Our target is bacterial ribose 5-phosphate isomerase B, with this sequence: MIFIASDHAGLNIKRVATKYCKEHNIEFKDLGVHVSDSVDYPDMAETLCQEMLKDIDNSIGILICGSGIGMSIAANRHRAIRAALCFDPYTAAVARKHNNANVLCLGERVIGVGVAEAVIEVFLNEAFEGDRHTIRVEKLTNIKD

We start from this 94-residue minibinder: QPLSASAIVAANIALQRFSSARLLRAQYERYKAAGGFRAYAKLLAKRLKGFTRKHFRILERSLRRASRSKKFSRDERRFFRAALRKVKRLRRAR

In silico complex, binder last:
Amino acid sequence: MIFIASDHAGLNIKRVATKYCKEHNIEFKDLGVHVSDSVDYPDMAETLCQEMLKDIDNSIGILICGSGIGMSIAANRHRAIRAALCFDPYTAAVARKHNNANVLCLGERVIGVGVAEAVIEVFLNEAFEGDRHTIRVEKLTNIKD
Amino acid sequence: QPLSASAIVAANIALQRFSSARLLRAQYERYKAAGGFRAYAKLLAKRLKGFTRKHFRILERSLRRASRSKKFSRDERRFFRAALRKVKRLRRAR
């Protein structure tokens, strides 16, 4: 399942993400922000993360805010989540191939909608390569406070 | 042959189930719950339907590494070898 959420600052890129999924028959859930909700980005990130955690191994998330930085920080509070703030097709590809990122973070004030579409396409279409990267990702998961 | 983005996304999610020791052990438990390798292999074939050459390469490497790893029991390693043989047959049939 693909989960997509933003605060009010990320609505245009959220629309890009949901349109991409619709046009390509990719199942997704838009978790908000909706209608007249008053939301803070940490609450939206937590909402998306909790949905993913119900079935973490089959879940991918996309989080958008003004810079994407806050979404990345909030989502990475969860041990099972690897949120990557991406800026271009290269960072999106590496996040998937090498880091097994399961959440894409984007900044509406940082990248244009055309770049955002390319980033979303790459992130959703790239596979984790495993091999030497598997143990490094396991080390990330096992970091203790 | 290019696949649809939907098929590629589904294949990426299916491949994720082999991406760690925990998830590989979960595949062994699914095999046991299925009542035998023949039943598991049918489920596996269905999950791999949209796999590209790249997906098969990654999966085969994961299973080969797991089949040789002391992290896993003898029975688990035997299962990974059987799964690897089935995955290779599915790749070659395409």

Every structure and every effect described here comes from comparing computed predictions, not from measurement.

The first candidate makes two binder edits, R17N and S62E, which together are expected to improve binding. In helix 1, Asn17 keeps the hydrogen bond that arginine makes to the target's Asn58. In helix 4, Ser62 has no lasting partner, whereas the longer Glu62 reaches the target's Gly130 and hydrogen-bonds to the backbone of Asp131. That extra reach plausibly helps, though we cannot separate the edits. Both enter the template, the best design so far, from which each new candidate is made and against which it is judged.

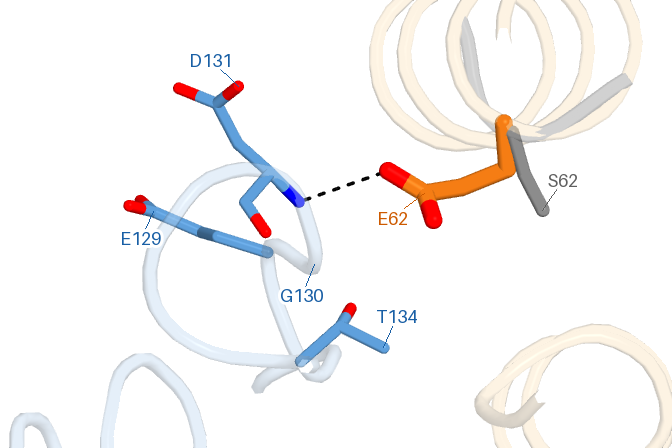
S62E, with the old side chain in gray, the new one in orange, and the target's Glu129, Gly130, Asp131 and Thr134 in blue. Throughout, dashed lines are the polar contacts of just the one model drawn; the text goes by what most predictions agree on, which may be fewer bonds.

Next, L3P with R30K is likely, relative to the template, beneficial for binding the target. Binder position 3 lies in a loop and position 30 in helix 2. Neither holds a steady contact with the target before or after, so the contacts do not explain the gain. We carry both edits forward.

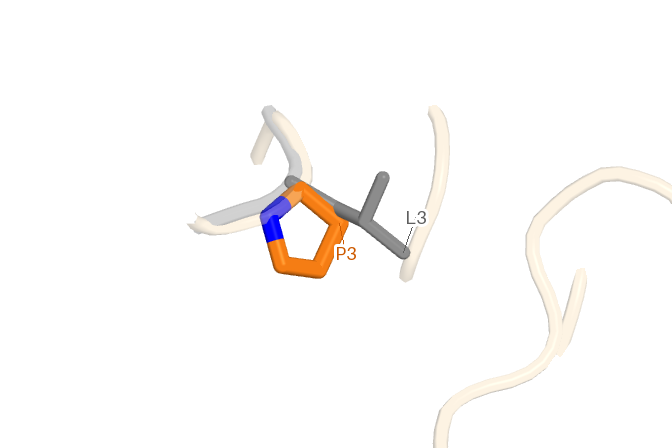
L3P, with no target residue near enough to draw.

The predicted outcome of S6N with L23I for engagement of the target is a loss. In helix 1, Ser6 hydrogen-bonds to the backbone of the target's Asn25, while Asn6 rests against Ile26 instead. In helix 2, Ile23 meets the target's Asp57 as leucine does. The binder's Gln16 also loses its hydrogen bond to the target's Asn100. Either edit could be responsible, and neither is kept.

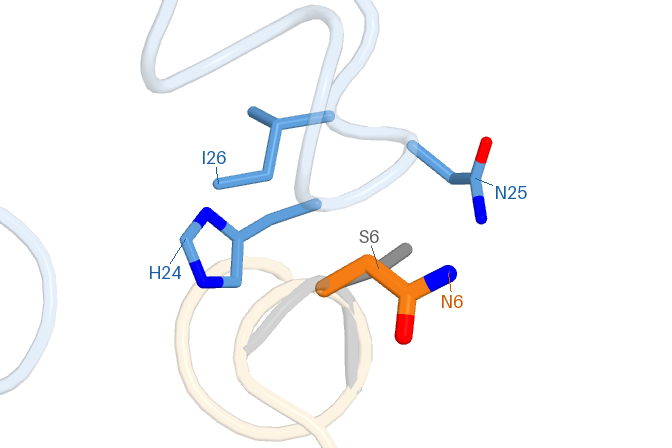
S6N beside the target's His24, Asn25 and Ile26.

Pairing L23I with I58M is expected to weaken binding greatly. Ile23 again lies against the target's Asp57. In helix 4, Met58 keeps isoleucine's contact with the target's Glu129 and adds Ala127. But the binder's Glu62 leaves the target's Gly130, and the Gln16 bond to the target's Asn100 goes again. The longer methionine may unsettle the fit along this target loop. The template stands.

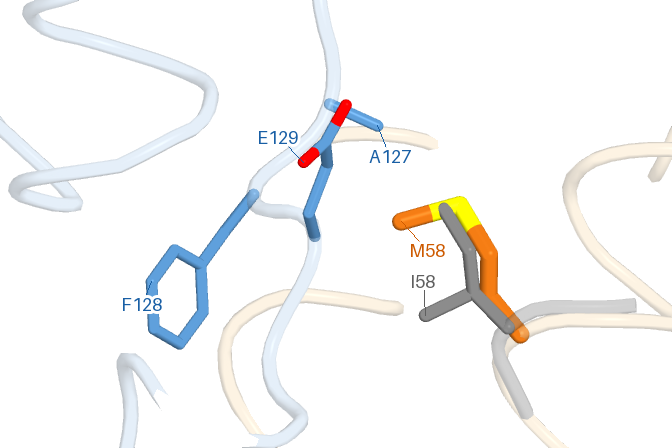
I58M near the target's Ala127, Phe128 and Glu129.

I13N with R22H is likely detrimental to binding, relative to the template. In helix 1, Asn13 stays against the target's Asn58, like isoleucine, and adds a hydrogen bond to it. In helix 2, however, the shorter, mostly neutral His22 gives up arginine's salt bridge to the target's Asp57, and the binder's Ser6 loses its backbone partner. The new hydrogen bond apparently cannot repay the lost charge pair or nonpolar surface, and we keep neither edit.

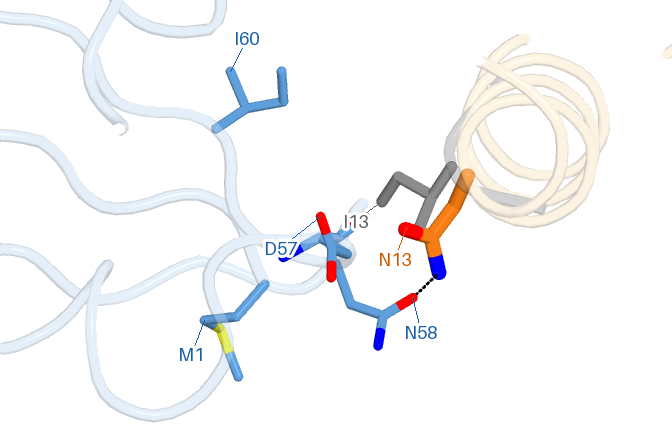
I13N among the target's Met1, Asp57, Asn58 and Ile60.

For S20Y with I58R, the predicted outcome is a large loss of engagement. The binder's loop residue Ser20 only grazes the target's Thr134 and Glu138; tyrosine settles against them and hydrogen-bonds to Asn100. Arg58 adds hydrogen bonds to the target's backbone at Phe128 and Glu129. Yet the binder's Ala21 loses its backbone bond to the target's Glu138, while its Arg61 and Glu62 stop leaning on the target's Asp131 and Gly130. The bulkier side chains seem to gain contacts at their neighbors' expense, and both are dropped.

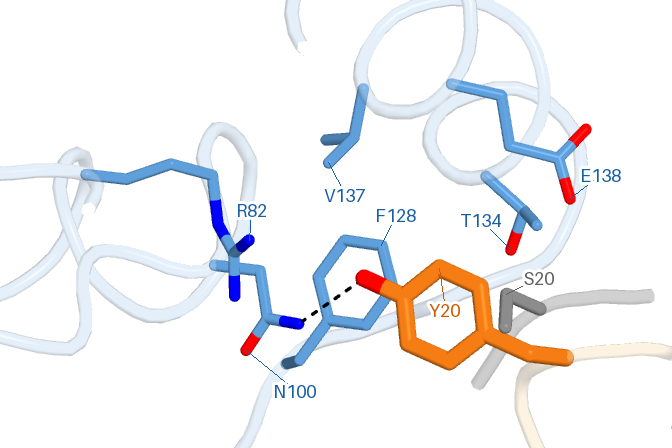
S20Y with target residues including Asn100, Phe128, Thr134 and Glu138.

Now L23S, on its own, is expected to improve binding. Leucine presses against the target's Asp57, which serine hardly reaches. The binder's Gln16 switches from the target's Asn100 to the backbone of Asp57 and Ser59. In helix 4, Arg65 moves from the target's Asp131 to Thr134, and Arg61 gives up a bond to the target's Glu129 backbone. We might infer that a small residue at 23, unlike leucine or isoleucine, lets the target's Asp57 loop settle against helix 1. Ser23 joins the template.

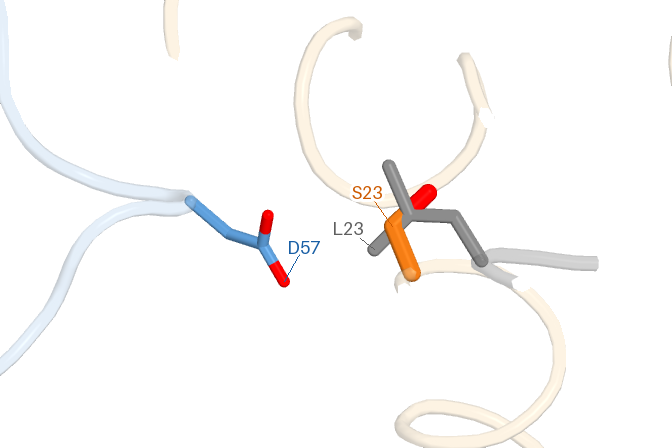
L23S next to the target's Asp57.

Relative to this template, N17D with R65M is likely very detrimental to binding. Asn17 hydrogen-bonds to the target's Asn58 and the backbone of Asp57, while Asp17 holds on to nothing. Aspartate lacks the amide's donor group and brings negative charge near an acidic residue. Met65 trades the target's Thr134 for Asp131, and the binder's Gln16 abandons the target's backbone for Asn100. The chemistry points toward position 17 without isolating it. Neither edit stays.

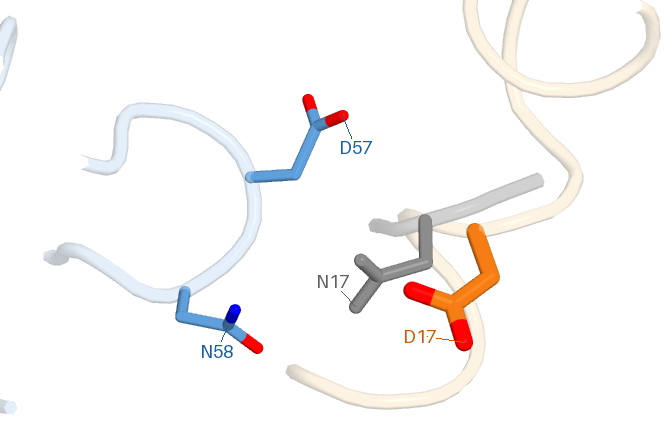
N17D beside the target's Asp57 and Asn58.

The modelled outcome of I8A with V9I, both in helix 1, is a loss of engagement. Ala8 scarcely reaches the target's Asn125, which isoleucine covers, and Ile9 meets the same target residues as valine, Ile26 and Leu124. Elsewhere, the binder's Ser6 and Gln16 lose their bonds to the target's Asn25 and Ser59, and Lys54 swaps the target's Glu126 for Glu129. Redistributing bulk may shift how the helix sits. The template is unchanged.

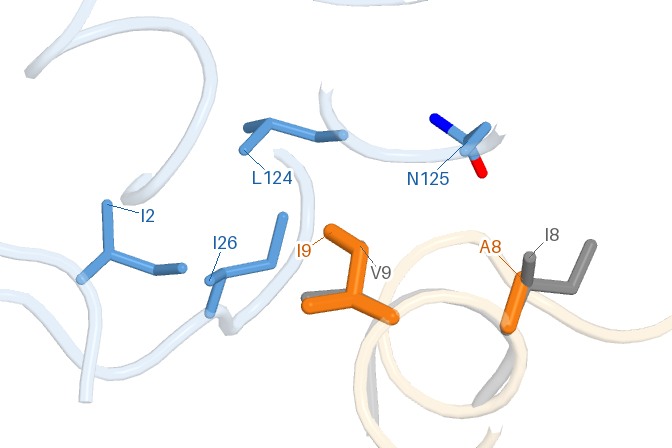
V9I and I8A with the target's Ile2, Ile26, Leu124 and Asn125.

A21R with I58R is expected to weaken binding sharply. In helix 2, Arg21 keeps alanine's backbone bond to the target's Glu138 and adds a salt bridge. Arg58 bonds to the backbone of the target's Phe128 and spreads onto Gly130. Meanwhile, the binder's Glu62 loses the target's Gly130 and Asp131, and its Lys54 loses the target's Glu126. Each longer residue tried at 58 coincides with Glu62 leaving Gly130, which suggests crowding, although a second edit is always present. We discard the pair.

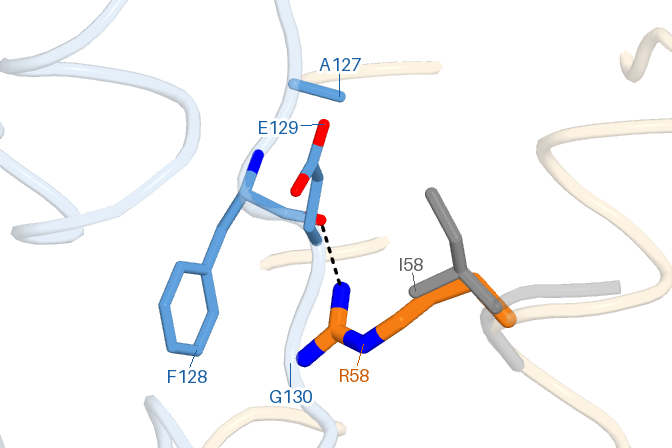
I58R along the target's Ala127, Phe128, Glu129 and Gly130.

I13T with Q16T is likely, compared with the template, strongly detrimental to binding. Thr13 still touches the target's Asn58, with less nonpolar surface to offer. Further along helix 1, Thr16 loses glutamine's hydrogen bonds to the target's backbone at Asp57 and Ser59. Threonine is polar too, but probably too short to span the gap. Neither edit is retained.

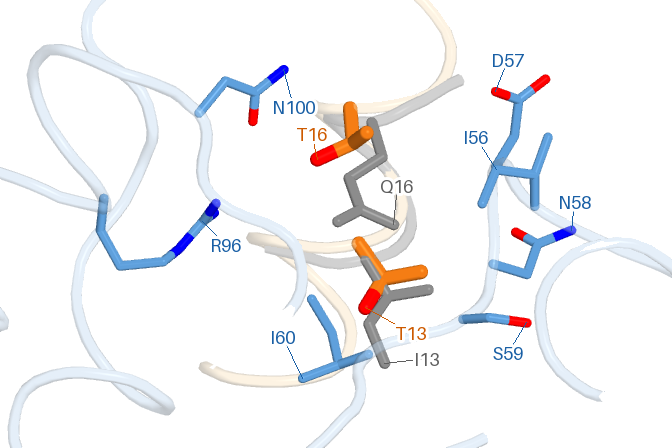
Q16T and I13T with target residues including Asp57, Asn58, Ser59 and Asn100.

The predicted outcome of I13D alone is a large loss of engagement. Asp13 remains against the target's Asn58, but the binder's Ser6 and Gln16 lose their bonds to the target's backbone. Gln16 returns to the target's Asn100, and the binder's Arg65 gains a salt bridge with the target's Asp131, without making up the difference. A charge is presumably costly in this packed spot and disturbs the seating of helix 1. Ile13 stays.

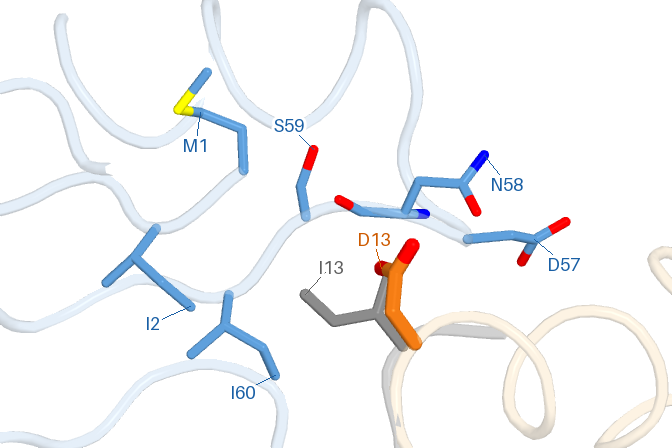
I13D with target residues including Asp57, Asn58, Ser59 and Ile60.

K54H is expected to leave binding as is. In helix 4, lysine's salt bridge with the target's Glu126 gives way to a hydrogen bond from histidine to the target's Glu129. One polar contact seems able to stand in for another here. With nothing gained, the template keeps Lys54.

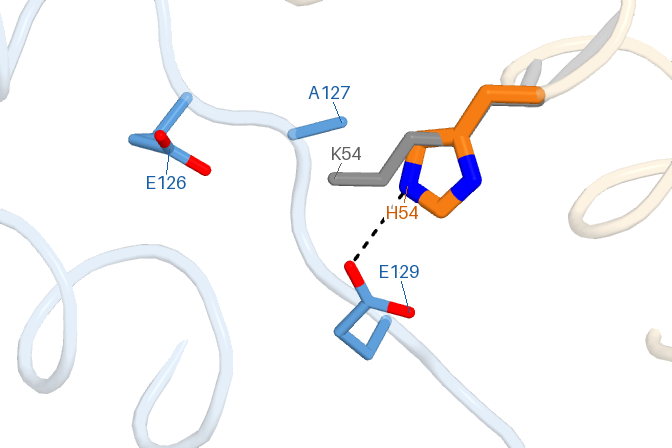
K54H near the target's Glu126, Ala127 and Glu129.

Q16R with L43A is likely far worse than the template for binding the target. Arg16 still bonds to the target's backbone at Ser59, but exchanges Asp57 for Ile56 and brings its positive charge near the target's Arg82. The binder's Ser6 also loses its hydrogen bond. Position 43, in helix 3, has no stable target contact either way. Repulsion is a reasonable explanation, though trimming leucine could also affect the binder's fold. We keep neither edit.

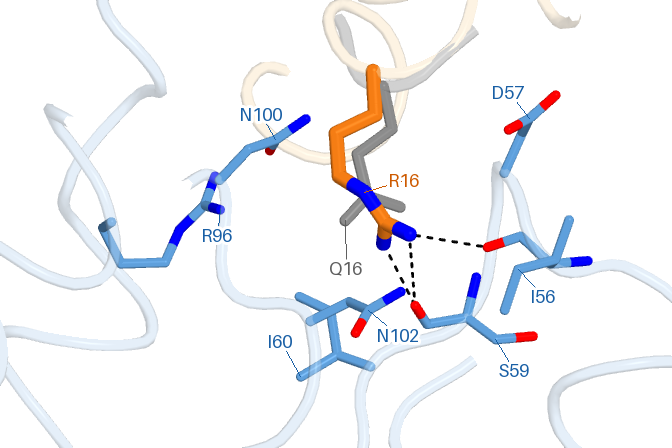
Q16R with target residues including Ile56, Asp57, Ser59 and Arg96.

For I8Q with Q16H, the computed outcome is a large loss of engagement. Gln8 preserves the contact with the target's Asn125. His16 lies against the target's Asp57 and Ile60 and hydrogen-bonds to Arg96, but glutamine's bonds to the backbone are gone. A rigid ring probably cannot place its donors where the flexible amide does. The template retains Ile8 and Gln16.

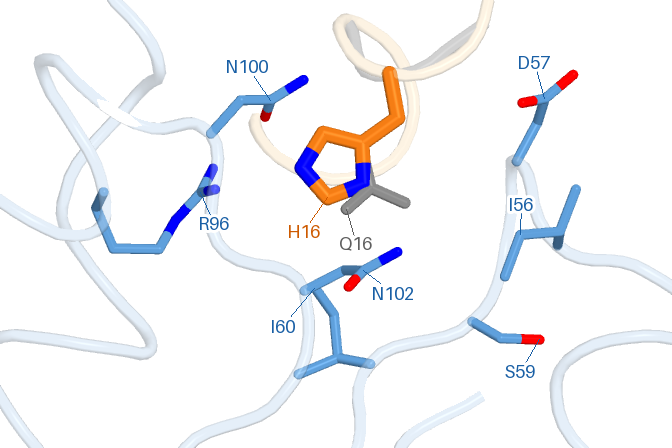
Q16H with target residues including Asp57, Ser59, Ile60 and Arg96.

A21M with K71T is expected to leave binding about the same. Met21 adds side-chain contact with the target's Glu138 and keeps the hydrogen bond made by its own backbone. In a binder loop, Lys71 only brushes that glutamate, and Thr71 makes no lasting contact. Little seems to be at stake in either change, and neither is adopted.

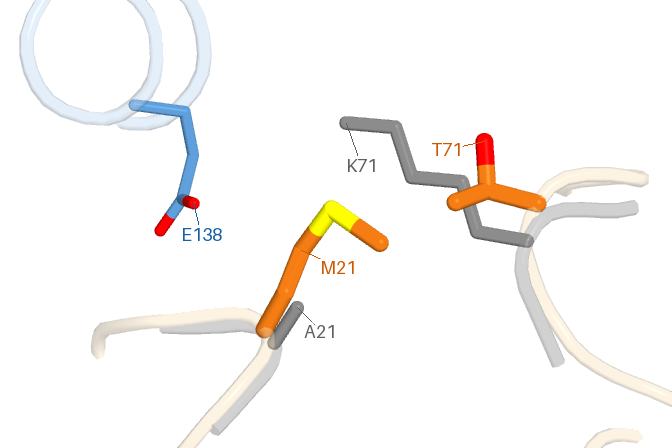
A21M and K71T with the target's Glu138.

S6E is likely, relative to the template, neutral for binding the target. Glu6 rests against the target's Asn25 in place of serine's hydrogen bond to its backbone. That bond therefore looks replaceable, and its disappearance in earlier candidates may be more symptom than cause. We stay with Ser6.

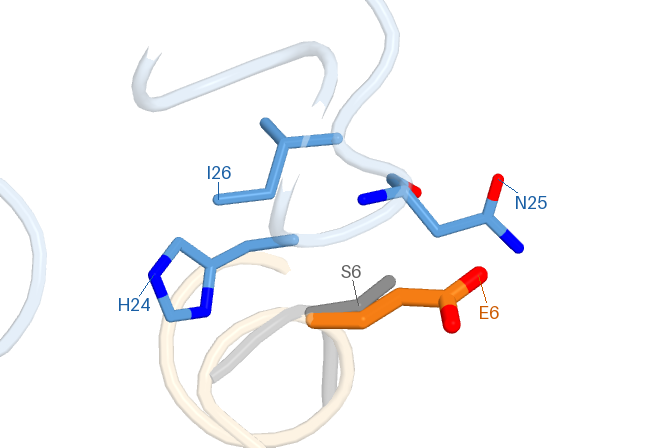
S6E beside the target's His24, Asn25 and Ile26.

The predicted outcome of N12D with A26N for engagement of the target is a large loss. In the template, Asn12 of helix 1 hydrogen-bonds to the target's backbone at Leu124, Asn125 and Glu126, while Ala26 of helix 2 just skims the target's Asp57. This candidate cannot be placed reliably on the target, so its contacts are unknown. Aspartate cannot donate hydrogen bonds to backbone carbonyls, which makes it the likelier cause, though unproven. Both edits are left out.

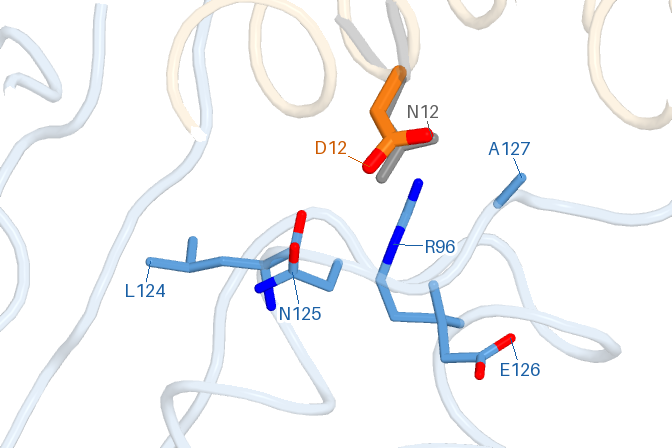
N12D laid onto the template's pose, with the target's Arg96, Leu124, Asn125, Glu126 and Ala127.

The best design overall is thus the L23S candidate, which also carries L3P, R17N, R30K and S62E. Its interface is modelled with confidence, and it is predicted to bind far better than the starting design.

Here is its sequence: QPPSASAIVAANIALQNFSSARSLRAQYEKYKAAGGFRAYAKLLAKRLKGFTRKHFRILERELRRASRSKKFSRDERRFFRAALRKVKRLRRAR

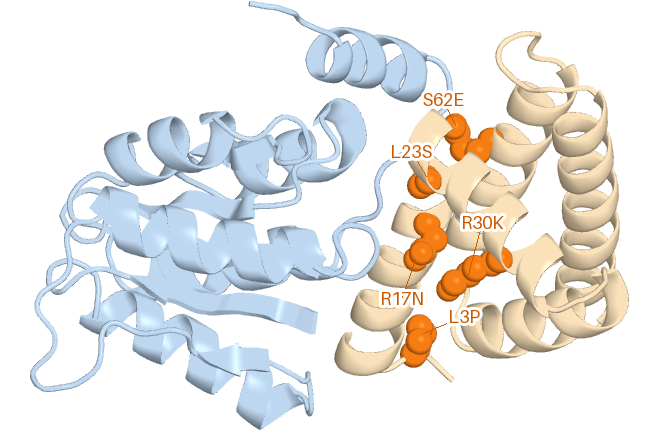
The whole final complex, with the target in pale blue, the binder in pale orange, and side chains that differ from the start as orange spheres.

So what does this target want? The predictions favor neutral amides at binder positions 12, 16 and 17, where helix 1 hydrogen-bonds to the target's backbone from Leu124 to Glu126 and around Asp57 to Ser59. Around them, they favor nonpolar packing from Ile8, Val9 and Ile13. Helix 2 does best with a small serine at 23 and with Arg22 paired to the target's Asp57. Helix 4 does best with a compact Ile58 and with Glu62 reaching the backbone of the target's Asp131. Binder positions 6, 21, 54 and 71 appear more forgiving.

The predictions argue against aspartate at 13 and, less directly, at 12 and 17, against a shorter, ring-shaped or positive residue at 16, and against longer side chains at 58. They favor keeping the helices seated together over adding a contact that displaces its neighbors.